A tyrosine on one of the target's helices lies against both the framework and CDR2 of the starting nanobody, with arginines and nonpolar side chains nearby. The target is a bacterial metalloregulator, a transcription factor of the ArsR/SmtB family. Every interface here is generated by a model, and every effect on binding is predicted from it, not measured.

Target sequence: MQNEAALFKVLSDQTRLRMAVLLASHGETCVCRLAEALDEPDYKVSRHLGIMRSSGMVEARREGTWMYYKLVEPRHRLEECLQGCFRDCLAKHKTIKADMNRLEKATCAK

Starting nanobody: QVQLQESGGGLVQAGGSLRLSCAASGSVTSNNMMGWYRQAPGKQREFVAISYVGQLYYAGSVKGRFTISRDNAKNTVYLQMNSLEPEDTAVYYCNVLVGEDDYWGQGTQVTVSA

Co-folded model of the target and the binder:
Amino acid sequence: MQNEAALFKVLSDQTRLRMAVLLASHGETCVCRLAEALDEPDYKVSRHLGIMRSSGMVEARREGTWMYYKLVEPRHRLEECLQGCFRDCLAKHKTIKADMNRLEKATCAK
Amino acid sequence: QVQLQESGGGLVQAGGSLRLSCAASGSVTSNNMMGWYRQAPGKQREFVAISYVGQLYYAGSVKGRFTISRDNAKNTVYLQMNSLEPEDTAVYYCNVLVGEDDYWGQGTQVTVSA
């Protein structure tokens, strides 16, 4: 059960949980838009994404100067069920609705 | 198992430049986030810059003056500090993130005189 426990430990942080739900609902997203959605500094979001990537939960793709993240394809039934729960249950949470609204309005102004 | 060795601090006049280095050993790879934080006397440690998988992030107060760079073959991160100001005076700490764990160097003193 160590692998399963590690998955839930990563998700026990509120910021990482919110990010997991945003990625499940919106799809692949860059650091800047995630930072605006969460109302957090981009370096902190990048640190959380690093933790999630190290655990195997997300994968990164470089496109020019931008780095995009998405949830990995489910490797087994637990991951399928969790990602489904993110989209179908947690996405309705008041906090996630607010996050998604900011994500949609994100301008990534420099 | 993670060891960080910092160098490059010192005393410099305002407007001057310094270059900090931090070599990481042990279980650190090019996929681990590395960066710099600083702590001035009587203040909390604050973010300066990080490098992660080719992406660079800077604190607003140093953007345009400081440049972080990384040599992945040597697991070494650098901080080029230009146009130094007295408010940049602090102990600068190298950081690496391995999994959920942060590792810190001993710190190197940077003092900028008016």
């Amino acid at each position: 059960m160590q692998n399963e426990a590690a998955l839930f430990k990563v998700l026990s942080d509120q910021t990482r949980l919110r990010m997991a739900v945003l990625l499940a609902s919106h799809g692949e997203t860059c650091v800047c838009r995630l930072a605006e959605a969460l109302d957090e500094p981009d370096y902190k979001v990048s640190r959380h994404l690093g933790i999630m990537r190290s655990s195997g939960m997300v994968e990164a793709r470089r496109e020019g100067t931008w780095m995009y993240y998405k949830l990995v394809e489910p490797r087994h039934r637990l991951e399928e069920c969790l990602q489904g729960c993110f989209r179908d249950c947690l996405a309705k949470h008041k906090t996630i609705k607010a996050d998604m609204n900011r994500l949609e309005k994100a301008t990534c102004a420099k | 198992q993670v060891q960080l060795q910092e160098s490059g601090g010192g005393l410099v006049q305002a407007g001057g430049s310094l270059r900090l280095s931090c070599a990481a050993s042990g279980s650190v790879t090019s996929n681990n986030m590395m960066g710099w934080y600083r702590q001035a006397p009587g203040k909390q440690r604050e973010f300066v810059a990080i490098s992660y998988v080719g992406q660079l992030y800077y604190a607003g107060s140093v953007k345009g003056r400081f440049t972080i760079s990384r040599d992945n073959a040597k697991n070494t991160v650098y901080l080029q500090m230009n146009s130094l100001e007295p408010e940049d005076t602090a102990v600068y700490y190298c950081n690496v993130l391995v999994g959920e764990d942060d590792y810190w160097g001993q710190g190197t003193q940077v003092t900028v005189s008016a």

Numbering runs sequentially along each chain and follows no antibody scheme. The tyrosine is target Tyr43, covered by binder Phe47, Ile50 and Tyr57. Elsewhere in CDR2, Tyr52 hydrogen-bonds to target Arg53, the backbone of Val53 and Gly54 to target Arg62, and Gln55 to the backbone of target Thr65. In CDR3, Leu97 rests against target Ile51, while Glu100 and Asp102 form salt bridges.

Design 1 introduces Met33Val + Glu100Ile, and computed binding goes up from the start. In CDR1, methionine touches target Ser46 and Arg47, whereas the shorter valine keeps only Arg47. In CDR3, isoleucine gives up the glutamate's salt bridges to target Lys9 and Arg16 but stays against Ile51, a natural partner for a nonpolar side chain. Binder Asn95 also gains a hydrogen bond to target Arg47. The credit cannot be divided between the mutations, and both go forward as the running best.

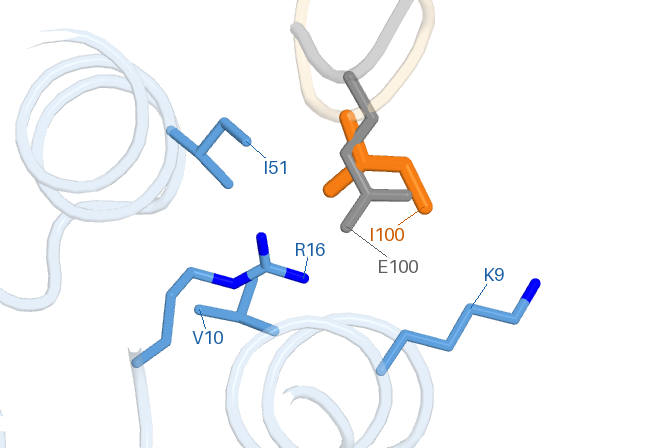
Glu100Ile beside target Lys9, Val10, Arg16 and Ile51, with the old side chain in gray, the new one in orange and target residues in blue. The close-ups each come from a single predicted structure, whose polar contacts are dashed; only those that persist from model to model count as bonds in the text.

With Asn31Asp + Tyr52Arg, the modelled interface deteriorates sharply. In CDR1, aspartate turns a hydrogen bond with target Arg53 into a salt bridge. The new binder arginine still covers target Gly50 and hydrogen-bonds to Tyr69, but it puts a positive charge beside target Arg53, where the tyrosine offered a hydrogen bond. Repulsion is a plausible cause, though this pair does not isolate it. Neither mutation is kept.

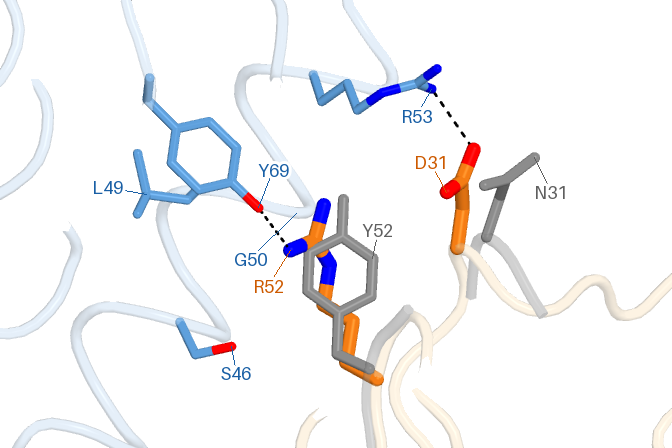
Tyr52Arg and Asn31Asp near target Gly50, Arg53 and Tyr69.

Gly99Leu, in CDR3, is expected to hurt. Glycine only grazes target Ile51 and Ser54, and leucine makes fuller contact with Ser54, so the contacts do not explain the decline. The loop may need glycine's backbone freedom. Gly99 stays.

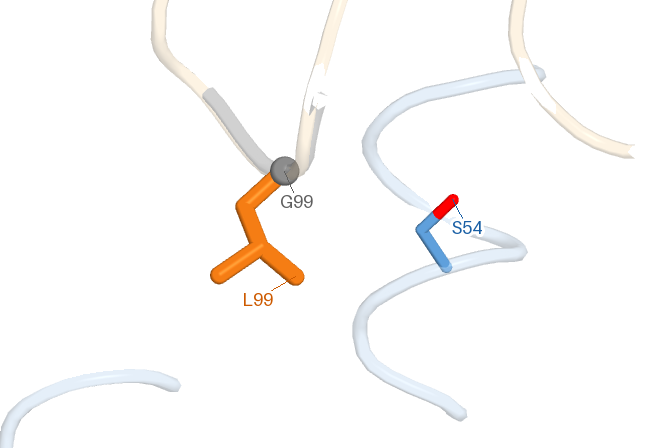
Gly99Leu next to target Ser54.

Leu97Trp makes the nanobody much less likely to bind, by the model. In the running best, this leucine nestles against target Arg47 and Ile51, a helical turn apart. The tryptophan variant cannot be placed reliably, so its contacts are unknown, but the indole may be too large for the space. Leucine is retained.

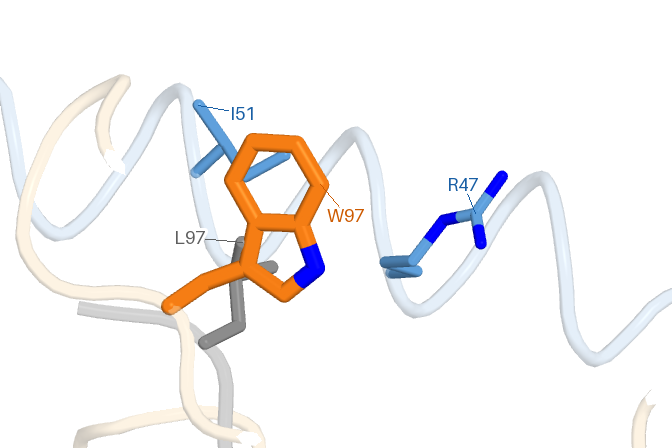
Leu97Trp with target Arg47 and Ile51.

Design 5 carries Asp102Pro, and computed binding goes down steeply. The CDR3 aspartate forms a salt bridge with target Arg47, which proline hardly reaches. Binder Tyr37 picks up a hydrogen bond to that arginine, evidently without making up the difference. The lost charge pair probably matters, and proline may also distort the backbone. The mutation is dropped.

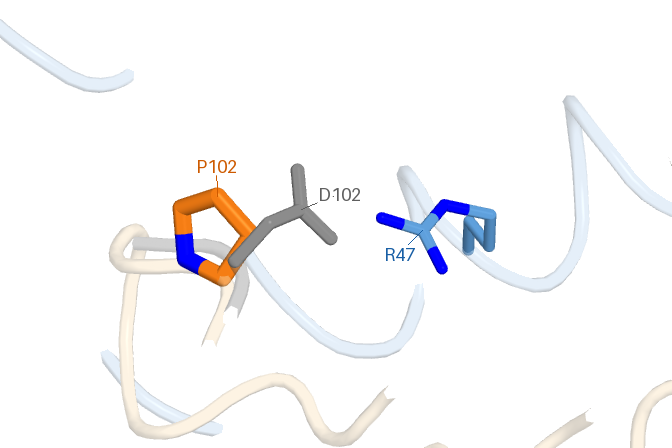
Asp102Pro beside target Arg47.

Gln55Arg + Leu97Pro is expected to reduce affinity greatly. Arginine preserves the hydrogen bond to the backbone of target Thr65 but loses the glutamine's contact with Met67. Proline still touches target Arg47 and Ile51. Other contacts rearrange: despite some gains, binder Asn31 and Tyr52 lose their hydrogen bonds to target Arg53, and binder Tyr57 leaves target Val31. This suggests a broader shift that either mutation could cause, and the running best is unchanged.

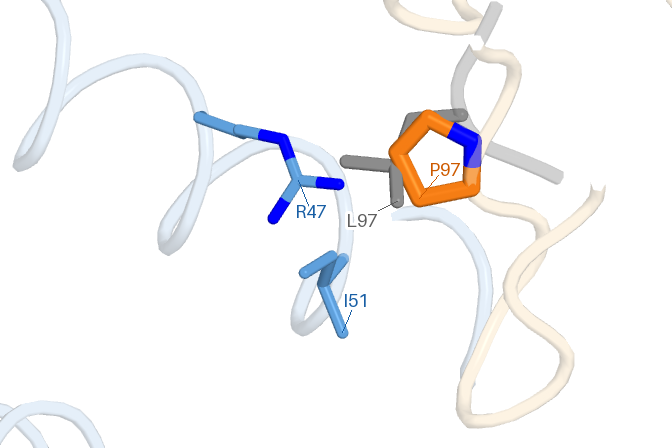
Leu97Pro alongside target Arg47 and Ile51.

Under Val33Ile + Ile100Glu, the modelled interface deteriorates badly. Binder position 33 touches target Arg47 with either side chain. The restored glutamate remains against target Ile51 and recovers the salt bridge with Arg16, though not the one with Lys9. Shedding water from a carboxylate beside Ile51 may cost more than the bridge repays, but the extra bulk at binder position 33 could also be responsible. Design 1 remains the running best.

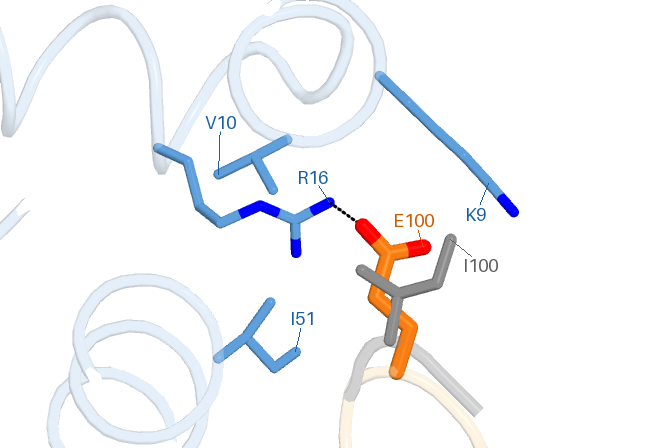
Ile100Glu among target Lys9, Val10, Arg16 and Ile51.

Design 8 carries Val53Leu, which is expected to enhance affinity. This CDR2 residue keeps its backbone hydrogen bond to target Arg62 and its contact with Met67, both on the target's strands. Being longer than valine, leucine also reaches target Arg53 on the helix. The gain probably comes from filling the space between helix and strands while leaving the existing contacts intact. This design becomes the running best.

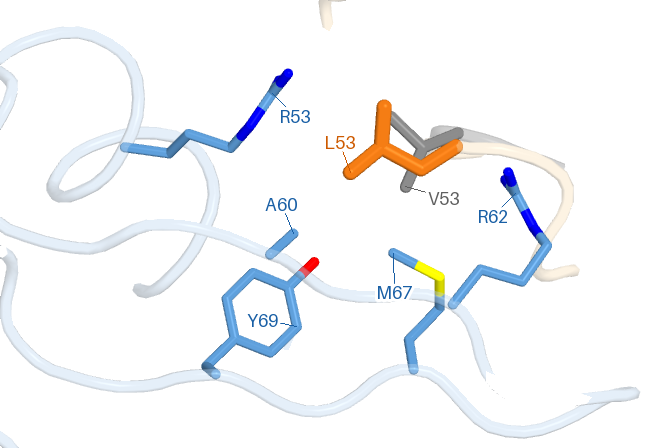
Val53Leu with target Arg53, Ala60, Arg62, Met67 and Tyr69.

Asn31Asp + Asp101Ile leaves computed binding about where it was. Binder position 31 again exchanges its hydrogen bond to target Arg53 for a salt bridge. Position 101, in CDR3, has no lasting contact with the target as either aspartate or isoleucine, which may be why so large a chemical change passes unnoticed. Neither is carried forward.

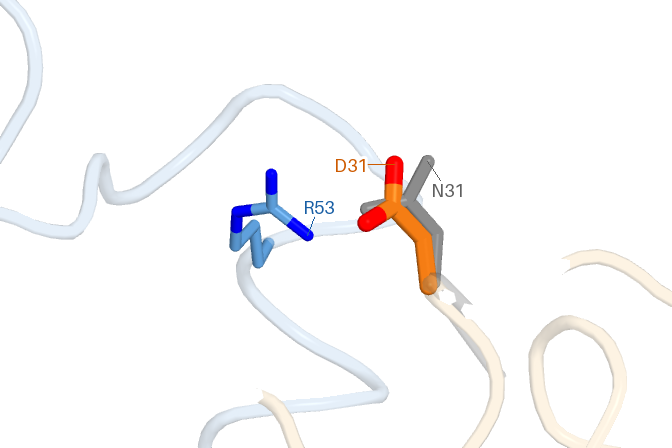
Asn31Asp beside target Arg53.

Asn31Asp alone is expected neither to help nor to hurt. The salt bridge with target Arg53 appears to be worth no more than the hydrogen bond it replaces, perhaps because water competes for the charges. By inference, Tyr52Arg was the main liability in design 2, although the background has since changed. Asn31 stays.

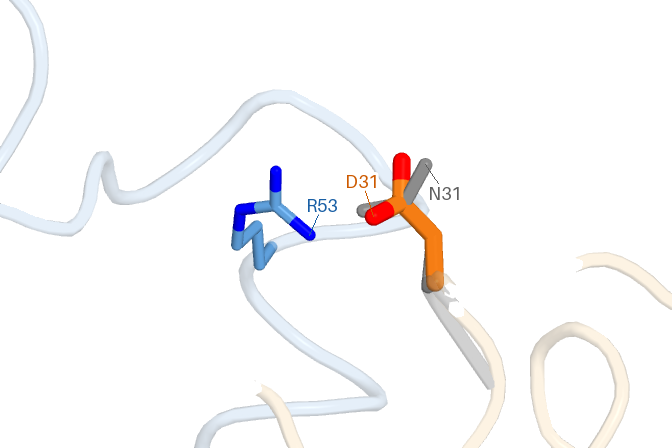
The single mutation Asn31Asp with target Arg53.

With Tyr57Ala, computed binding goes down. The CDR2 tyrosine spreads across target Val31, Asp42, Tyr43 and Ser46, while alanine only brushes Tyr43. A methyl group presumably cannot replace the broad surface that an aromatic ring lays over this helical patch. The tyrosine is kept.

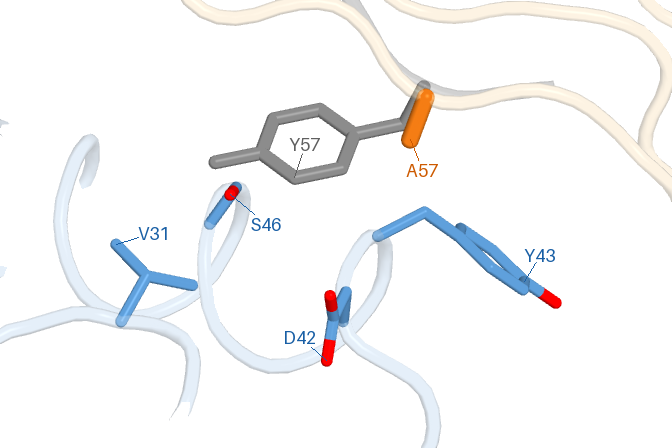
Tyr57Ala facing target Val31, Asp42, Tyr43 and Ser46.

Design 12, Asn31Asp + Leu53Val, is less likely to bind, by the model. Aspartate forms its salt bridge with target Arg53 as before. Valine holds on to target Arg62 and Met67 but no longer reaches Arg53. Since Asn31Asp alone is neutral, the shorter side chain is the likely cause, in agreement with design 8, which remains the running best.

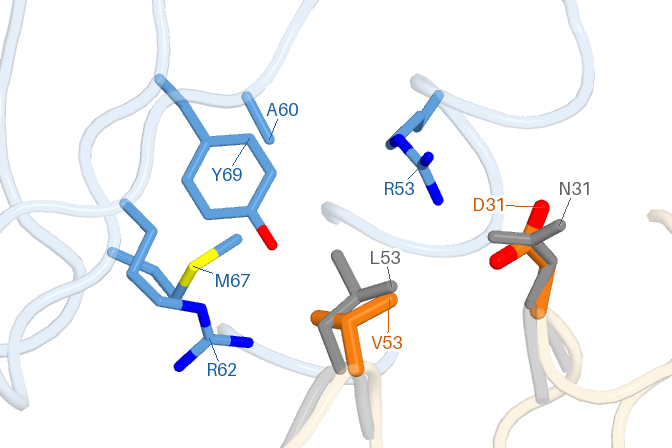
Leu53Val and Asn31Asp near target Arg53, Arg62 and Met67.

Leu53Phe is expected to hurt considerably. The ring retains the leucine's contacts with target Arg53, Arg62 and Met67 and adds Ala60. Further along CDR2, however, Gln55 loses its hydrogen bond to target Thr65, and Tyr57 loses touch with target Val31. The larger side chain seems to fit only by displacing the rest of the loop, so leucine stays.

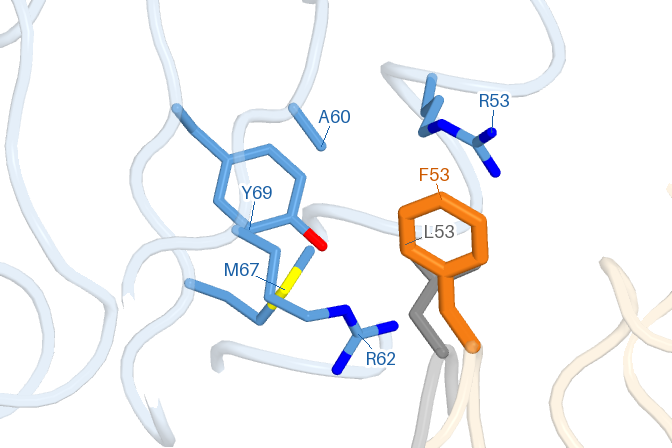
Leu53Phe among target Arg53, Ala60, Arg62 and Met67.

Asn95Arg, at the base of CDR3, sends computed binding far down. Asparagine hydrogen-bonds to target Arg47, and the model settles on no dependable arrangement for the arginine variant. A long, positive side chain could both crowd and repel Arg47, though there are no contacts to confirm this. The mutation is discarded.

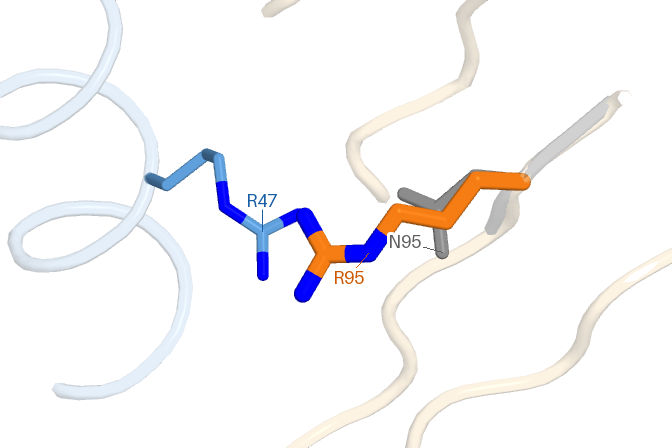
Asn95Arg, laid onto the earlier design's pose, beside target Arg47.

With Leu53Ile + Tyr57Lys, the modelled interface deteriorates severely. Isoleucine, branched close to the backbone like valine, keeps target Arg62 and Met67 but misses Arg53. Lysine forms a salt bridge with target Asp42 and still touches Tyr43, yet gives up Val31 and Ser46. Both mutations remove contacts that earlier designs suggest are useful, and their shares of the loss cannot be separated. Neither is adopted.

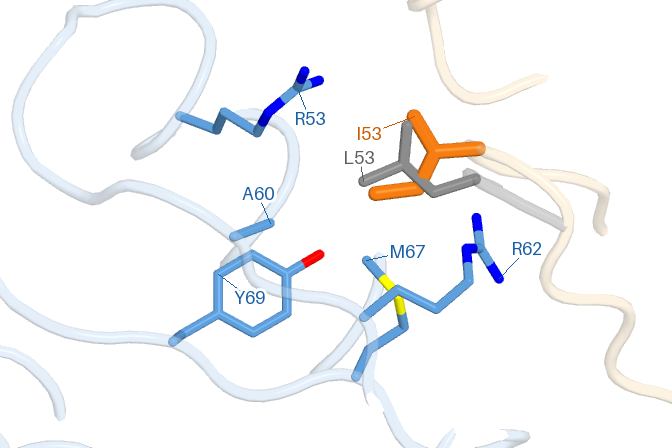
Leu53Ile with target Arg53, Arg62 and Met67.

Asn31Gly + Leu97Asp is expected to reduce affinity substantially. Glycine loses the hydrogen bond to target Arg53. Aspartate gains a salt bridge with target Arg47, but also sets a charge against nonpolar Ile51. New contacts appear at binder Tyr37, Gly99 and Ile100, while CDR2 loses hydrogen bonds to target Arg53 and Thr65 and its contact with Val31. The nanobody may be shifting toward CDR3 at the expense of CDR2, through either mutation or both. The running best stands.

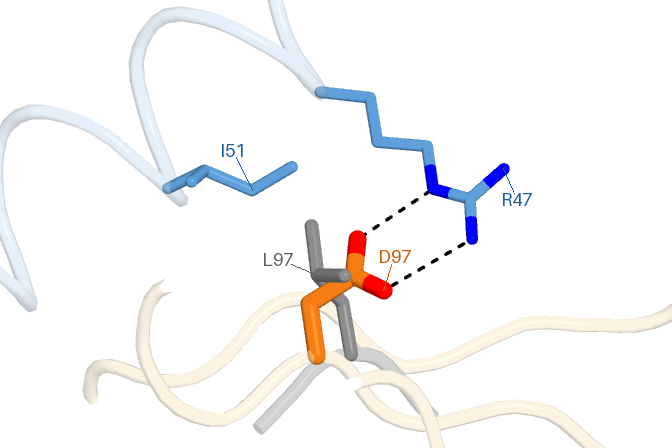
Leu97Asp next to target Arg47 and Ile51.

Tyr52Trp makes the design far less likely to bind, by the model. Tryptophan touches target Leu49, Gly50, Arg53 and Tyr69, a wider area than tyrosine covers, but loses the hydrogen bond to Arg53. Arginine at this position lost it too, which suggests that the tyrosine's particular fit and hydroxyl matter more than added contact. Tyr52 is retained.

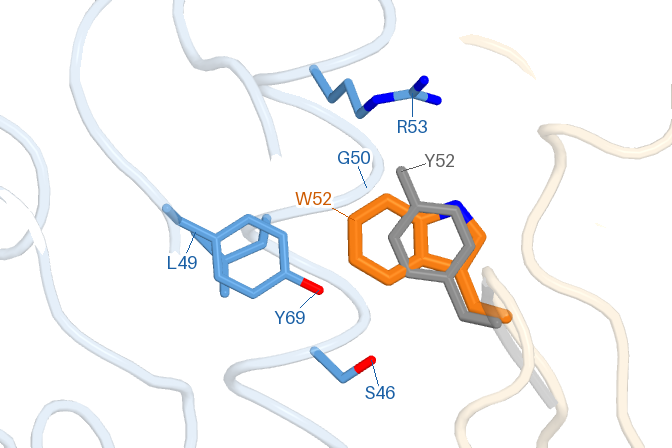
Tyr52Trp among target Leu49, Gly50, Arg53 and Tyr69.

Design 18 combines Ile50Leu + Leu53Tyr, and computed binding goes down. In CDR2, Leu50 stays against target Tyr43 and adds Arg47. The new tyrosine keeps the contacts of Leu53, reaches target Ala60 and hydrogen-bonds to Arg53, while binder Ile100 loses a contact with target Lys9. These changes are mostly gains and do not readily explain the result. Crowding by the ring would fit the Leu53Phe outcome, but Ile50Leu is not tested alone. Both are set aside.

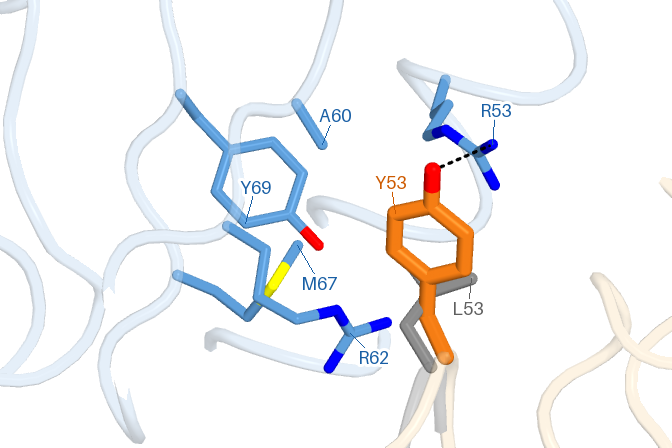
Leu53Tyr with target Arg53, Ala60, Arg62 and Met67.

The best design overall is design 8, which differs from the start by Met33Val + Val53Leu + Glu100Ile. Its computed binding is far above that of the starting nanobody, and its interface is predicted with confidence.

Final sequence: QVQLQESGGGLVQAGGSLRLSCAASGSVTSNNVMGWYRQAPGKQREFVAISYLGQLYYAGSVKGRFTISRDNAKNTVYLQMNSLEPEDTAVYYCNVLVGIDDYWGQGTQVTVSA

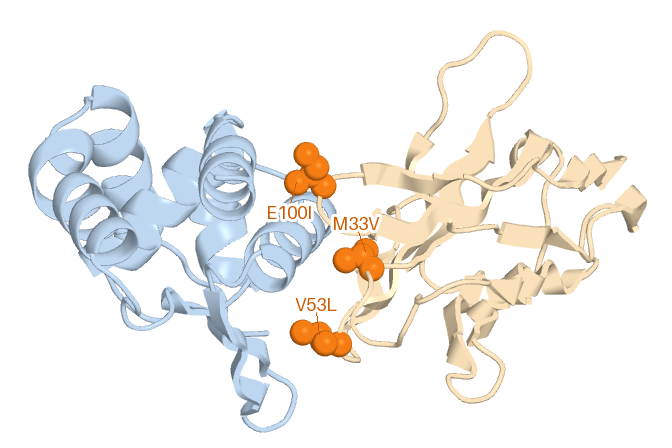
The whole final complex, with the target in pale blue, the binder in pale orange and the side chains that differ from the start as orange spheres.

The predictions favor a binder whose CDR2 fits closely across the target's helices and strands. That means a broad aromatic residue, Tyr57, over the patch around target Tyr43, with binder Phe47 and Ile50 alongside. It also means Tyr52 lying on target Gly50 and hydrogen-bonding to Arg53, and Gln55 reaching the backbone of target Thr65. At binder position 53, leucine spans target Arg53 and Met67, whereas valine and isoleucine fall short and aromatic rings appear too large.

Around target Arg47 and Ile51, the favored arrangement pairs the arginine with acidic Asp102 and neutral, polar Asn95. Modest nonpolar side chains at binder positions 33, 97 and 100 surround them, although 33 and 100 are only ever changed together. Glycine is preferred to leucine at binder position 99, and position 31 accepts asparagine or aspartate.

The predictions argue against positive charges near target Arg47 or Arg53, tryptophan at binder positions 52 and 97, and proline at the CDR3 contacts. An added salt bridge or a larger contact area does not by itself raise computed binding, particularly when existing CDR2 contacts are lost in exchange.